Student: The target is the HicB-like antitoxin domain-containing protein from an unclassified Picosynechococcus: MHWTVMVHKDEGSSFGVTVPDLPGCFSAGNSLEEALEQAKEAIELHLEAMLEDGEAIPMPRKRSEYPGDTDAIYALVEIDDRLVDGVTERINLTIPSWANSQIERYAKRTGNSKSGLMWRATLDQIQRETTPTID

The starting nanobody, numbered sequentially, is: QVQLQESGGGLVQPGGSLRLSCAASGSTSSILFMGWYRQAPGKQRELVAAILSTGFRDYADSVKGRFTISRDNAKNTVYLQMNSLKPEDTAVYYCTANLQGSYADYWGQGTQVTVSS

In silico complex, binder last:
């Protein structure tokens, strides 16, 4: 999975990093490369702490969903999916055959696995229901 | 080992202002950021504002434009100026500090902010 980070640099300062989808996740470095390497470690530790506390991991927003700010450097940081999954579980489901057919067709069309579509869509719905509605 | 001492909480009417202070002592030279979290009864602790060692300031969307974080490096002290306070700002506010390369945050004991008529 990939997390968007924002890199901030003022004159005379080191590089600071914020992670918009993980409030409170920060890093810094003396170069852009170092700041991004530290951001990877910071994200891993932040996600690990969330899992230990039983918190739901938010879905990273796509880069296109952020405002285009020419004063900030946007980067993607790759995190190993096994960090958040830990261990995959095999489950048995009973669903209508017509629903299964629709899921399979959509998975093929979008280049996704059936199981991946099902759990991601469910987590998206949970997030929408637990997020306050904006007026 | 960093010790954090908060002050400045209290009871205030809606629309009022408060200024929180957090003084850091001990081994403060490697602090990556200092900031404020808050926790209301029955809710999870949430980030309010942070100031990075780089000077960059990060705010929760719910407080942008109303709260300002600042730092006095000579005193190793961080301030949170809270203006236009609302009842939903009622919470215990915790100062936090994180050291670069550390896996553990340091936390103050918390200070109560109550916004009520």
């Amino acid at each position: 999975m990939h997390w968007t980070v924002m890199v901030h640099k003022d004159e005379g300062s080191s590089f600071g990093v914020t992670v918009p989808d993980l409030p409170g996740c920060f890093s810094a470095g003396n170069s852009l490369e170092e700041a991004l390497e530290q951001a990877k470690e910071a994200i891993e530790l932040h996600l690990e702490a969330m899992l230990e506390d039983g918190e739901a991991i938010p879905m990273p927003r796509k880069r296109s969903e952020y405002p285009g700010d020419t004063d900030a450097i946007y980067a993607l940081v790759e995190i190993d999916d096994r960090l958040v999954d830990g261990v995959t579980e095999r489950i048995n489901l009973t669903i209508p055959s017509w629903a299964n057919s629709q899921i399979e067709r959509y998975a093929k069309r979008t280049g996704n696995s059936k199981s991946g579509l099902m759990w991601r869509a469910t987590l998206d719905q949970i997030q929408r229901e637990t997020t306050p509605t904006i007026d | 080992q960093v010790q954090l001492q908060e002050s400045g909480g209290g009871l205030v009417q809606p629309g009022g202002s408060l200024r929180l202070s957090c003084a850091a002592s001990g081994s403060t030279s490697s602090i990556l950021f200092m900031g404020w979290y808050r926790q209301a009864p029955g809710k999870q602790r949430e980030l309010v504002a942070a100031i990075l060692s780089t000077g960059f300031r990060d705010y929760a969307d719910s407080v942008k434009g109303r709260f300002t974080i600042s730092r006095d490096n000579a005193k190793n002290t961080v301030y949170l100026q809270m203006n236009s306070l609302k009842p939903e700002d009622t919470a215990v506010y915790y100062c936090t500090a994180n050291l670069q390369g550390s896996y553990a945050d340091y936390w103050g004991q918390g200070t109560q902010v109550t916004v009520s008529s």

Tutor: Every structure and every effect on binding here is computed, not measured.

Student: The binder's CDR2 residue Leu52 rests on target Phe26, while Thr54 grazes target Ser13 through Gly16 and Ala28. Is it correct that L52M+T54Q outperforms the starting sequence?

Tutor: Incorrect; it is predicted to underperform badly, with no reliable placement on the target. Branched leucine may fit Phe26 better than flexible methionine, but either swap could be responsible.

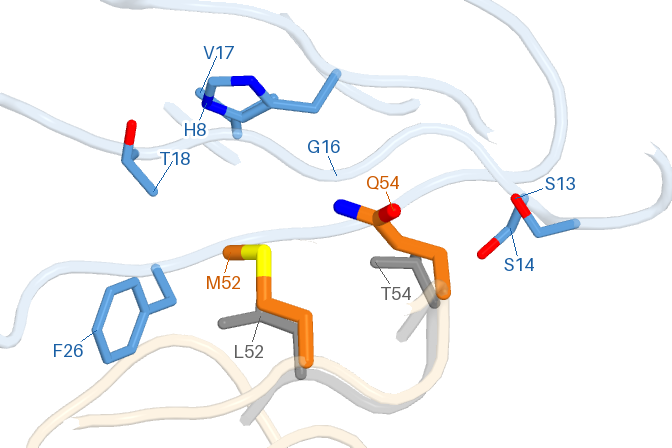
L52M+T54Q near target Ser14, Gly16 and Phe26, with old side chains gray, new ones orange and target residues blue. Only one of the repeated predictions is pictured each time, with dashes for its possible hydrogen bonds; the description keeps to bonds found in a majority of the models.

Student: In CDR3, Gln100 hydrogen-bonds to the backbone of target Ala28. Would Q100R help or hurt?

Tutor: Hurt, in the model. Arginine only brushes Ala28, probably being too long to reproduce the amide's bond.

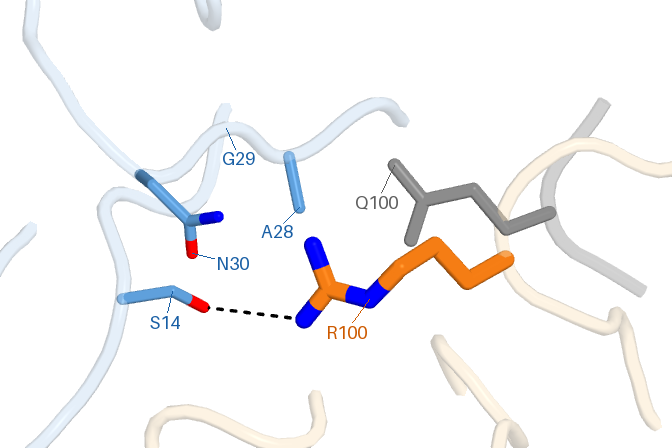
Q100R near target Ala28 and Gly29.

Student: CDR2's Phe56 lies against target His8 and Thr18; CDR3's Asn98 has no stable contact. Does F56Y+N98Q make the binder less effective?

Tutor: No, it is predicted to be more effective, and becomes the parent sequence. Tyr56 keeps both ring contacts while adding a hydroxyl, and Gln98 still makes no lasting contact. The contacts don't explain the gain or tell us which swap matters.

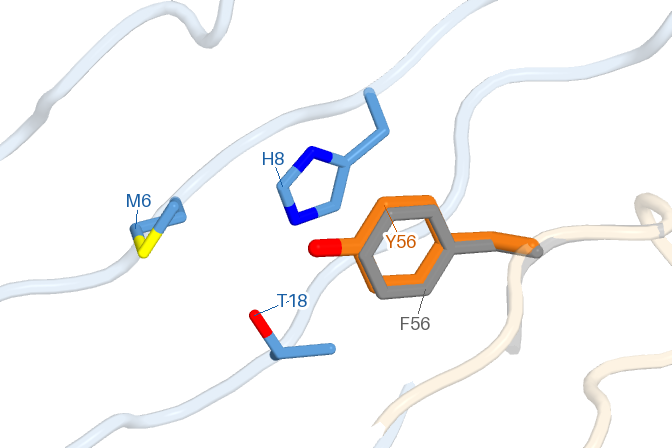
F56Y near target His8 and Thr18.

Student: Gly101 in CDR3 has no consistent partner on the target. Does G101Y weaken binding?

Tutor: No, it strengthens predicted binding and is carried forward. Tyr101 hydrogen-bonds to target Glu34 and leans on Gln38, and framework Leu47 gains target Gly24. Tyrosine apparently bridges to a helix that glycine could not reach.

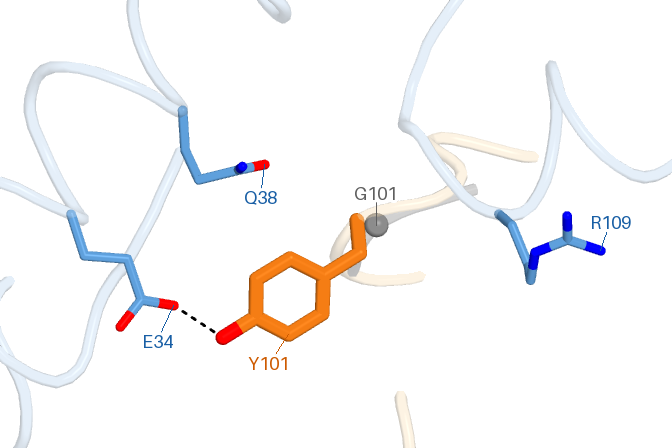
G101Y near target Glu34 and Gln38, with the old binder laid onto the new pose.

Student: Does Y101Q, replacing that partner of Glu34 and Gln38, undermine what the parent sequence does well?

Tutor: Yes, the prediction says it does. Gln101 holds neither contact. Being polar is seemingly not enough without the ring's reach and rigidity.

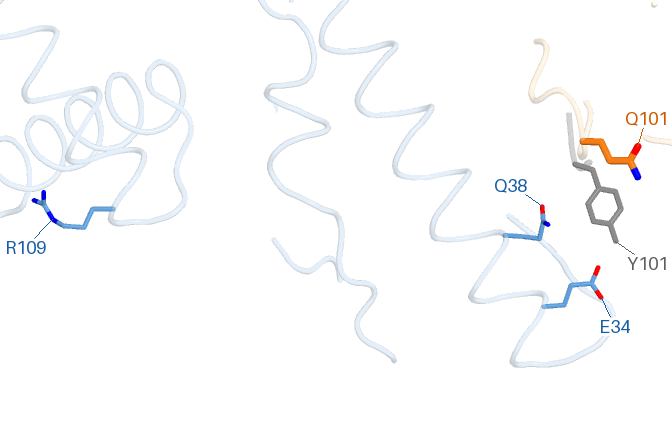
Y101Q near target Glu34 and Gln38.

Student: Phe33 in CDR1 sits against target Phe26. Is it correct that F33L beats the parent sequence?

Tutor: Incorrect; it is predicted to fall far behind. Leu33 still touches Phe26, but binder Leu47 loses target Gly24. A smaller, nonaromatic side chain probably fills this space less well.

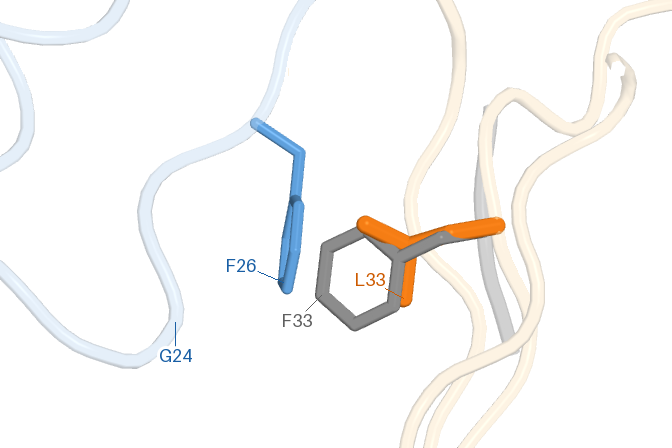
F33L near target Gly24 and Phe26.

Student: CDR2's Asp58 also lies against target Phe26, and Gln100 bonds to target Ala28. Would D58E+Q100L help or hurt?

Tutor: It is expected to hurt. Glu58 keeps Phe26, while Leu100 touches Ala28 but cannot hydrogen-bond to it, and binder Leu47 loses target Gly24. The missing bond is a plausible cause, as with arginine, though D58E may contribute.

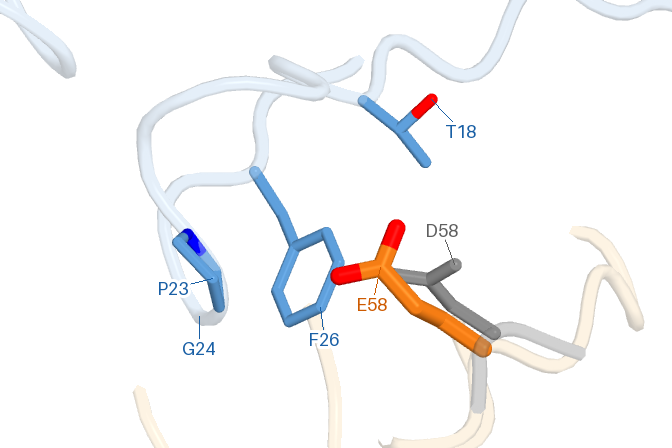
D58E near target Thr18 and Phe26.

Student: Take Phe33, on target Phe26, together with Thr54, which skims the target around Ser14. Does F33L+T54M make the binder less effective?

Tutor: Yes, less effective by prediction, though less severely than F33L alone. Leu33 keeps Phe26, and Met54 reaches target His8, Lys9, Ser14 and Gly16. Binder Leu47 trades target Gly24 for Phe26, and Leu52 gains target Gly16. Methionine's extra packing seems to offset part of the loss, but the parent sequence stays.

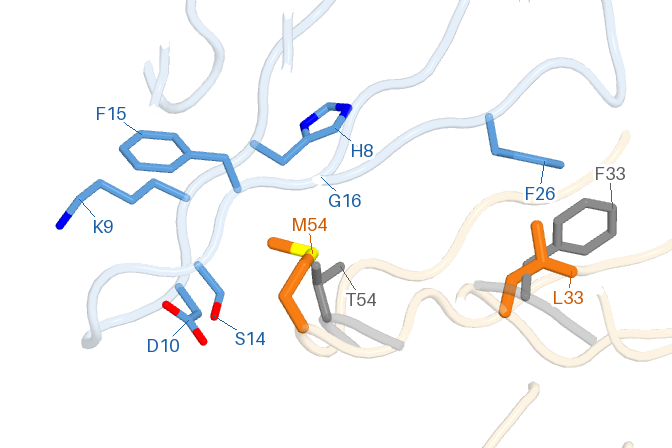
F33L+T54M near target His8, Lys9, Ser14, Gly16 and Phe26.

Student: Tyr101 holds target Glu34 and Gln38. Its CDR3 neighbor Tyr103 hydrogen-bonds to Gln38's side chain and backbone and covers target Glu41, Ala42 and Leu45. Does Y101V+Y103T weaken binding?

Tutor: Yes, in the model it does. Val101 shifts to target Ser27, Glu41 and Ala42, Thr103 has no stable contact, and Gln100 loses its bond. These short side chains probably cannot both cover the helix and bond to it.

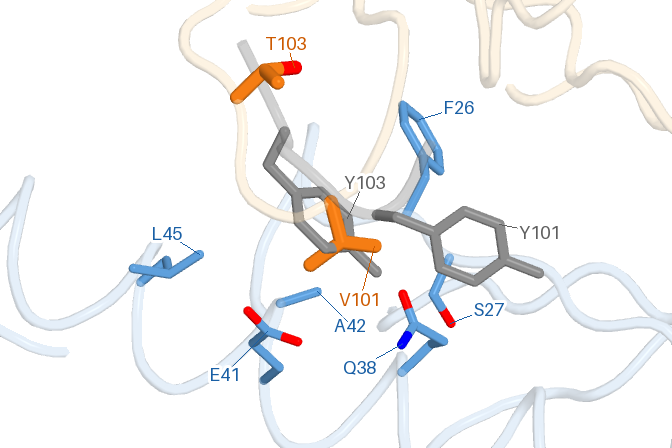
Y101V+Y103T near target Ser27, Gln38, Glu41, Ala42 and Leu45, with the old binder laid onto the new pose.

Student: Phe33 meets target Phe26, while CDR3's Ser102 touches nothing steadily. Does F33W+S102T undermine the parent sequence?

Tutor: No, it is predicted to build on it, and becomes the new parent sequence. Trp33 keeps Phe26, and Thr102 grazes target Leu45. Framework Arg45 gains a salt bridge to target Asp53, Leu47 adds target Phe26, and Leu52 adds target Gly16. The larger ring may seat the binder more snugly, although the two swaps' effects cannot be separated.

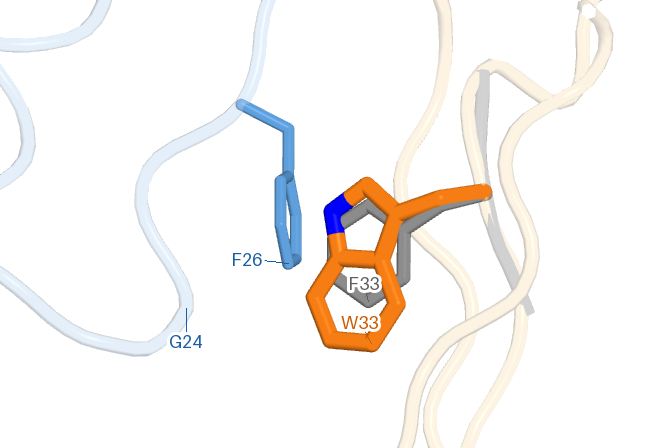
F33W near target Gly24 and Phe26.

Student: With Trp33 now against target Phe26, is it correct that W33P outperforms the parent sequence?

Tutor: Incorrect; the prediction is far worse. Pro33 still touches Phe26, but the binder's Leu47 loses it, Thr54 loses target Ser14, and Gln100 loses its bond. Proline offers little surface and may distort the backbone.

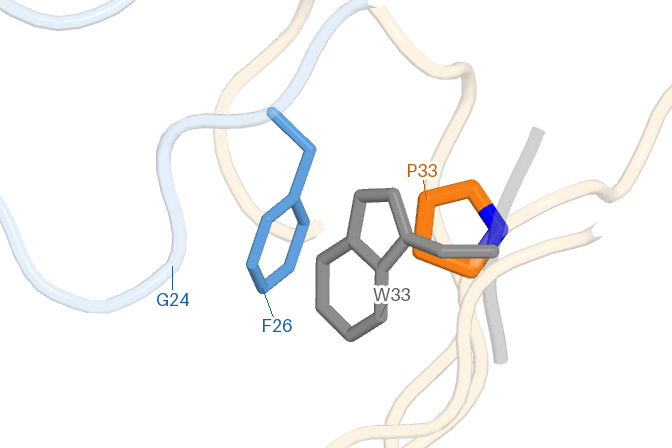
W33P near target Gly24 and Phe26.

Student: CDR1's Leu32 covers target Phe26, Ser27 and Ala28; Leu52 covers target Gly16 and Phe26. Would L32Y+L52Q help or hurt?

Tutor: Hurt, and heavily: no dependable complex is predicted. Tyrosine may crowd the target strand, and glutamine puts a polar group on a hydrophobic patch. Either could be the cause.

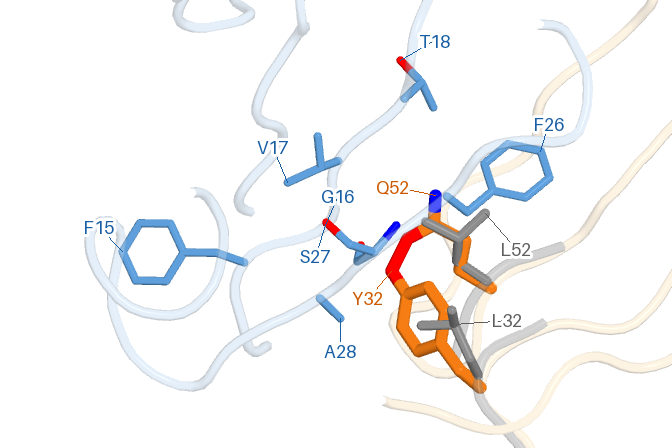
L32Y+L52Q near target Gly16, Phe26, Ser27 and Ala28, with the variant laid onto the earlier design's pose.

Student: Does L32V, at that same contact with Phe26, Ser27 and Ala28, make the binder less effective?

Tutor: Yes, far less effective in the model. Val32 retains only Ser27, and the binder loses its salt bridge and its contacts with target Gly24 and Ser14. Valine is hydrophobic too, so leucine's length and shape probably matter.

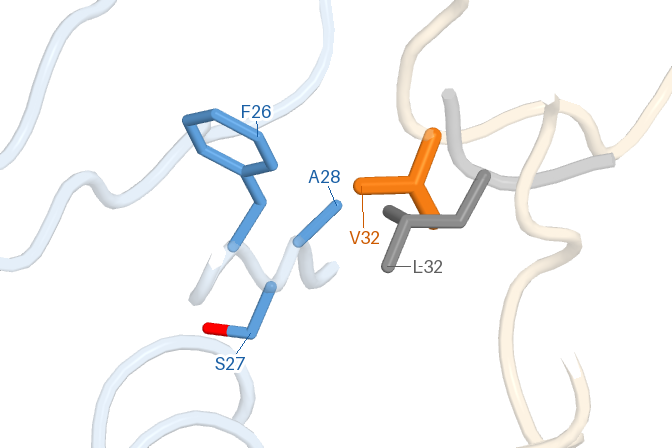
L32V near target Phe26, Ser27 and Ala28.

Student: Tyr56 rests on target His8 and Thr18, and Asp58 on target Phe26. Does Y56N+D58Q weaken binding?

Tutor: Yes, predicted binding drops sharply, with no trustworthy arrangement of the pair. Asparagine lacks the flat ring that covered His8 and Thr18, a possible cause, but position 58 also loses its charge.

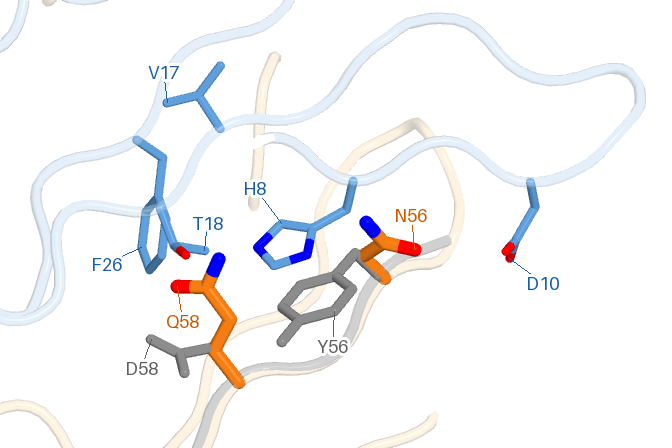
Y56N+D58Q near target His8, Thr18 and Phe26, with the variant laid onto the earlier design's pose.

Student: At those same two contacts, does Y56E+D58N undermine the parent sequence?

Tutor: Yes, severely; again the model finds no convincing fit. Asparagine preserves aspartate's size, and glutamate supplies a nearby negative charge, yet that is not enough. Both designs remove the ring and Asp58, so either might be essential.

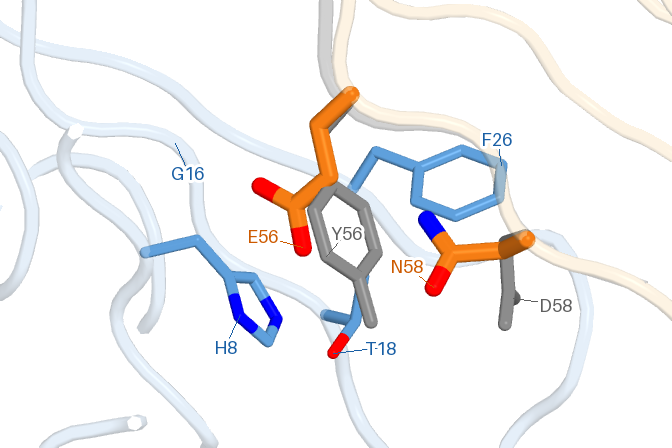
Y56E+D58N near target His8, Thr18 and Phe26, with the variant laid onto the earlier design's pose.

Student: Tyr103 bonds to target Gln38 and spans target Glu41, Ala42 and Leu45. Is it correct that Y103E outperforms the parent sequence?

Tutor: Incorrect; it is expected to do much worse. Glu103 keeps only Leu45, and the binder loses its salt bridge and its contacts with target Gly16 and Gly24. Glutamate likely covers the helix poorly and may be repelled by Glu41.

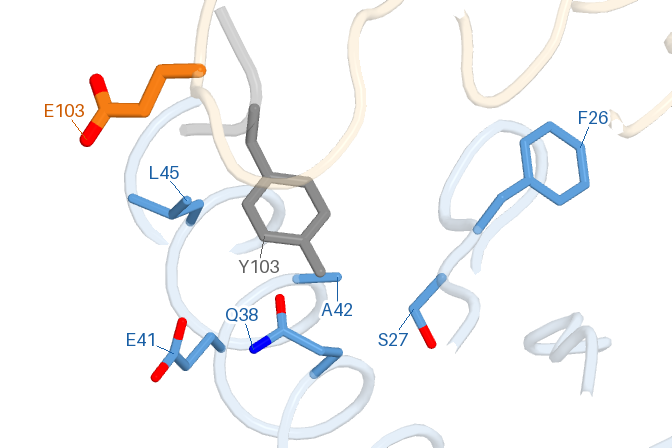
Y103E near target Gln38, Glu41, Ala42 and Leu45.

Student: Gln100 bonds to target Ala28, while Tyr101 engages target Glu34 and Gln38. Would Q100R+Y101R help or hurt?

Tutor: Hurt, according to the prediction. Arg101 forms a salt bridge with Glu34, but the Gln38 contact goes and Arg100 finds no steady partner. Binder Tyr103 gains target Ser27, while Leu52 and Thr54 lose target Gly16 and Ser14. Q100R was unfavorable alone in the starting sequence, so Arg101 need not be at fault.

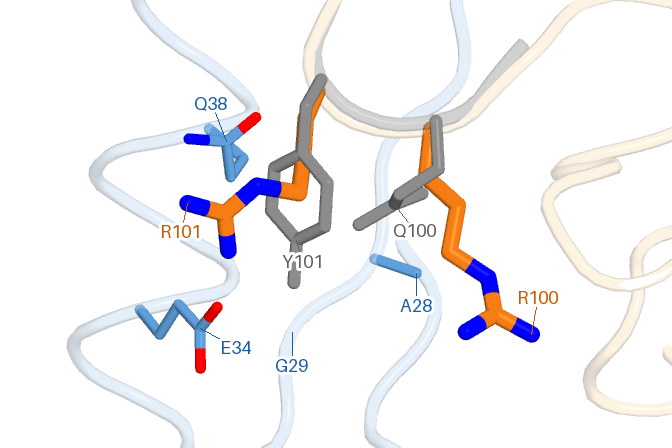
Q100R+Y101R near target Ala28, Glu34 and Gln38.

Student: Which design comes out best overall?

Tutor: The one carrying F33W+F56Y+N98Q+G101Y+S102T, with a confidently modelled interface and far better predicted binding than the start: QVQLQESGGGLVQPGGSLRLSCAASGSTSSILWMGWYRQAPGKQRELVAAILSTGYRDYADSVKGRFTISRDNAKNTVYLQMNSLKPEDTAVYYCTAQLQYTYADYWGQGTQVTVSS

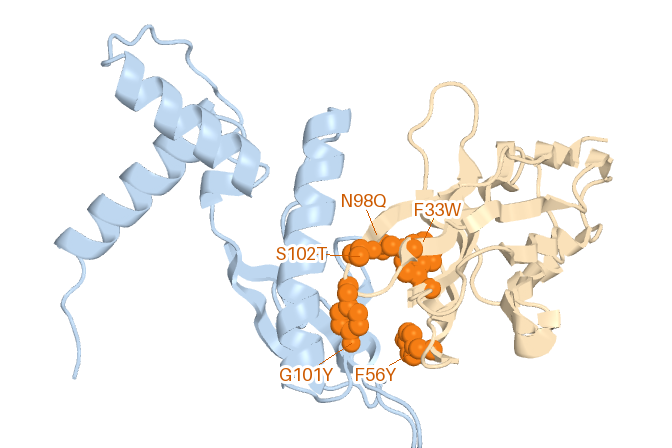
The final complex, with the target pale blue, the binder pale orange and side chains that differ from the start as orange spheres.

Student: What does this target want from a binder?

Tutor: The predictions favor a largely hydrophobic cradle around target Phe26, formed by the binder's Leu32, a large aromatic at 33, Leu47, Ala50 and Leu52, with Asp58 alongside. They also favor an aromatic at 56 over target His8 and Thr18, though the evidence for 52, 56 and 58 comes only from paired swaps.

In CDR3, they favor glutamine at 100 to bond with the target's Ala28 backbone, and tyrosines at 101 and 103 to combine packing with hydrogen bonds along the helix from Glu34 to Leu45. Framework Arg45 adds a salt bridge to target Asp53.

They argue against shrinking binder residues 32 or 33, replacing Gln100 with arginine or leucine, trading the interface tyrosines for smaller or more polar residues, and placing a negative charge at 103 beside target Glu41.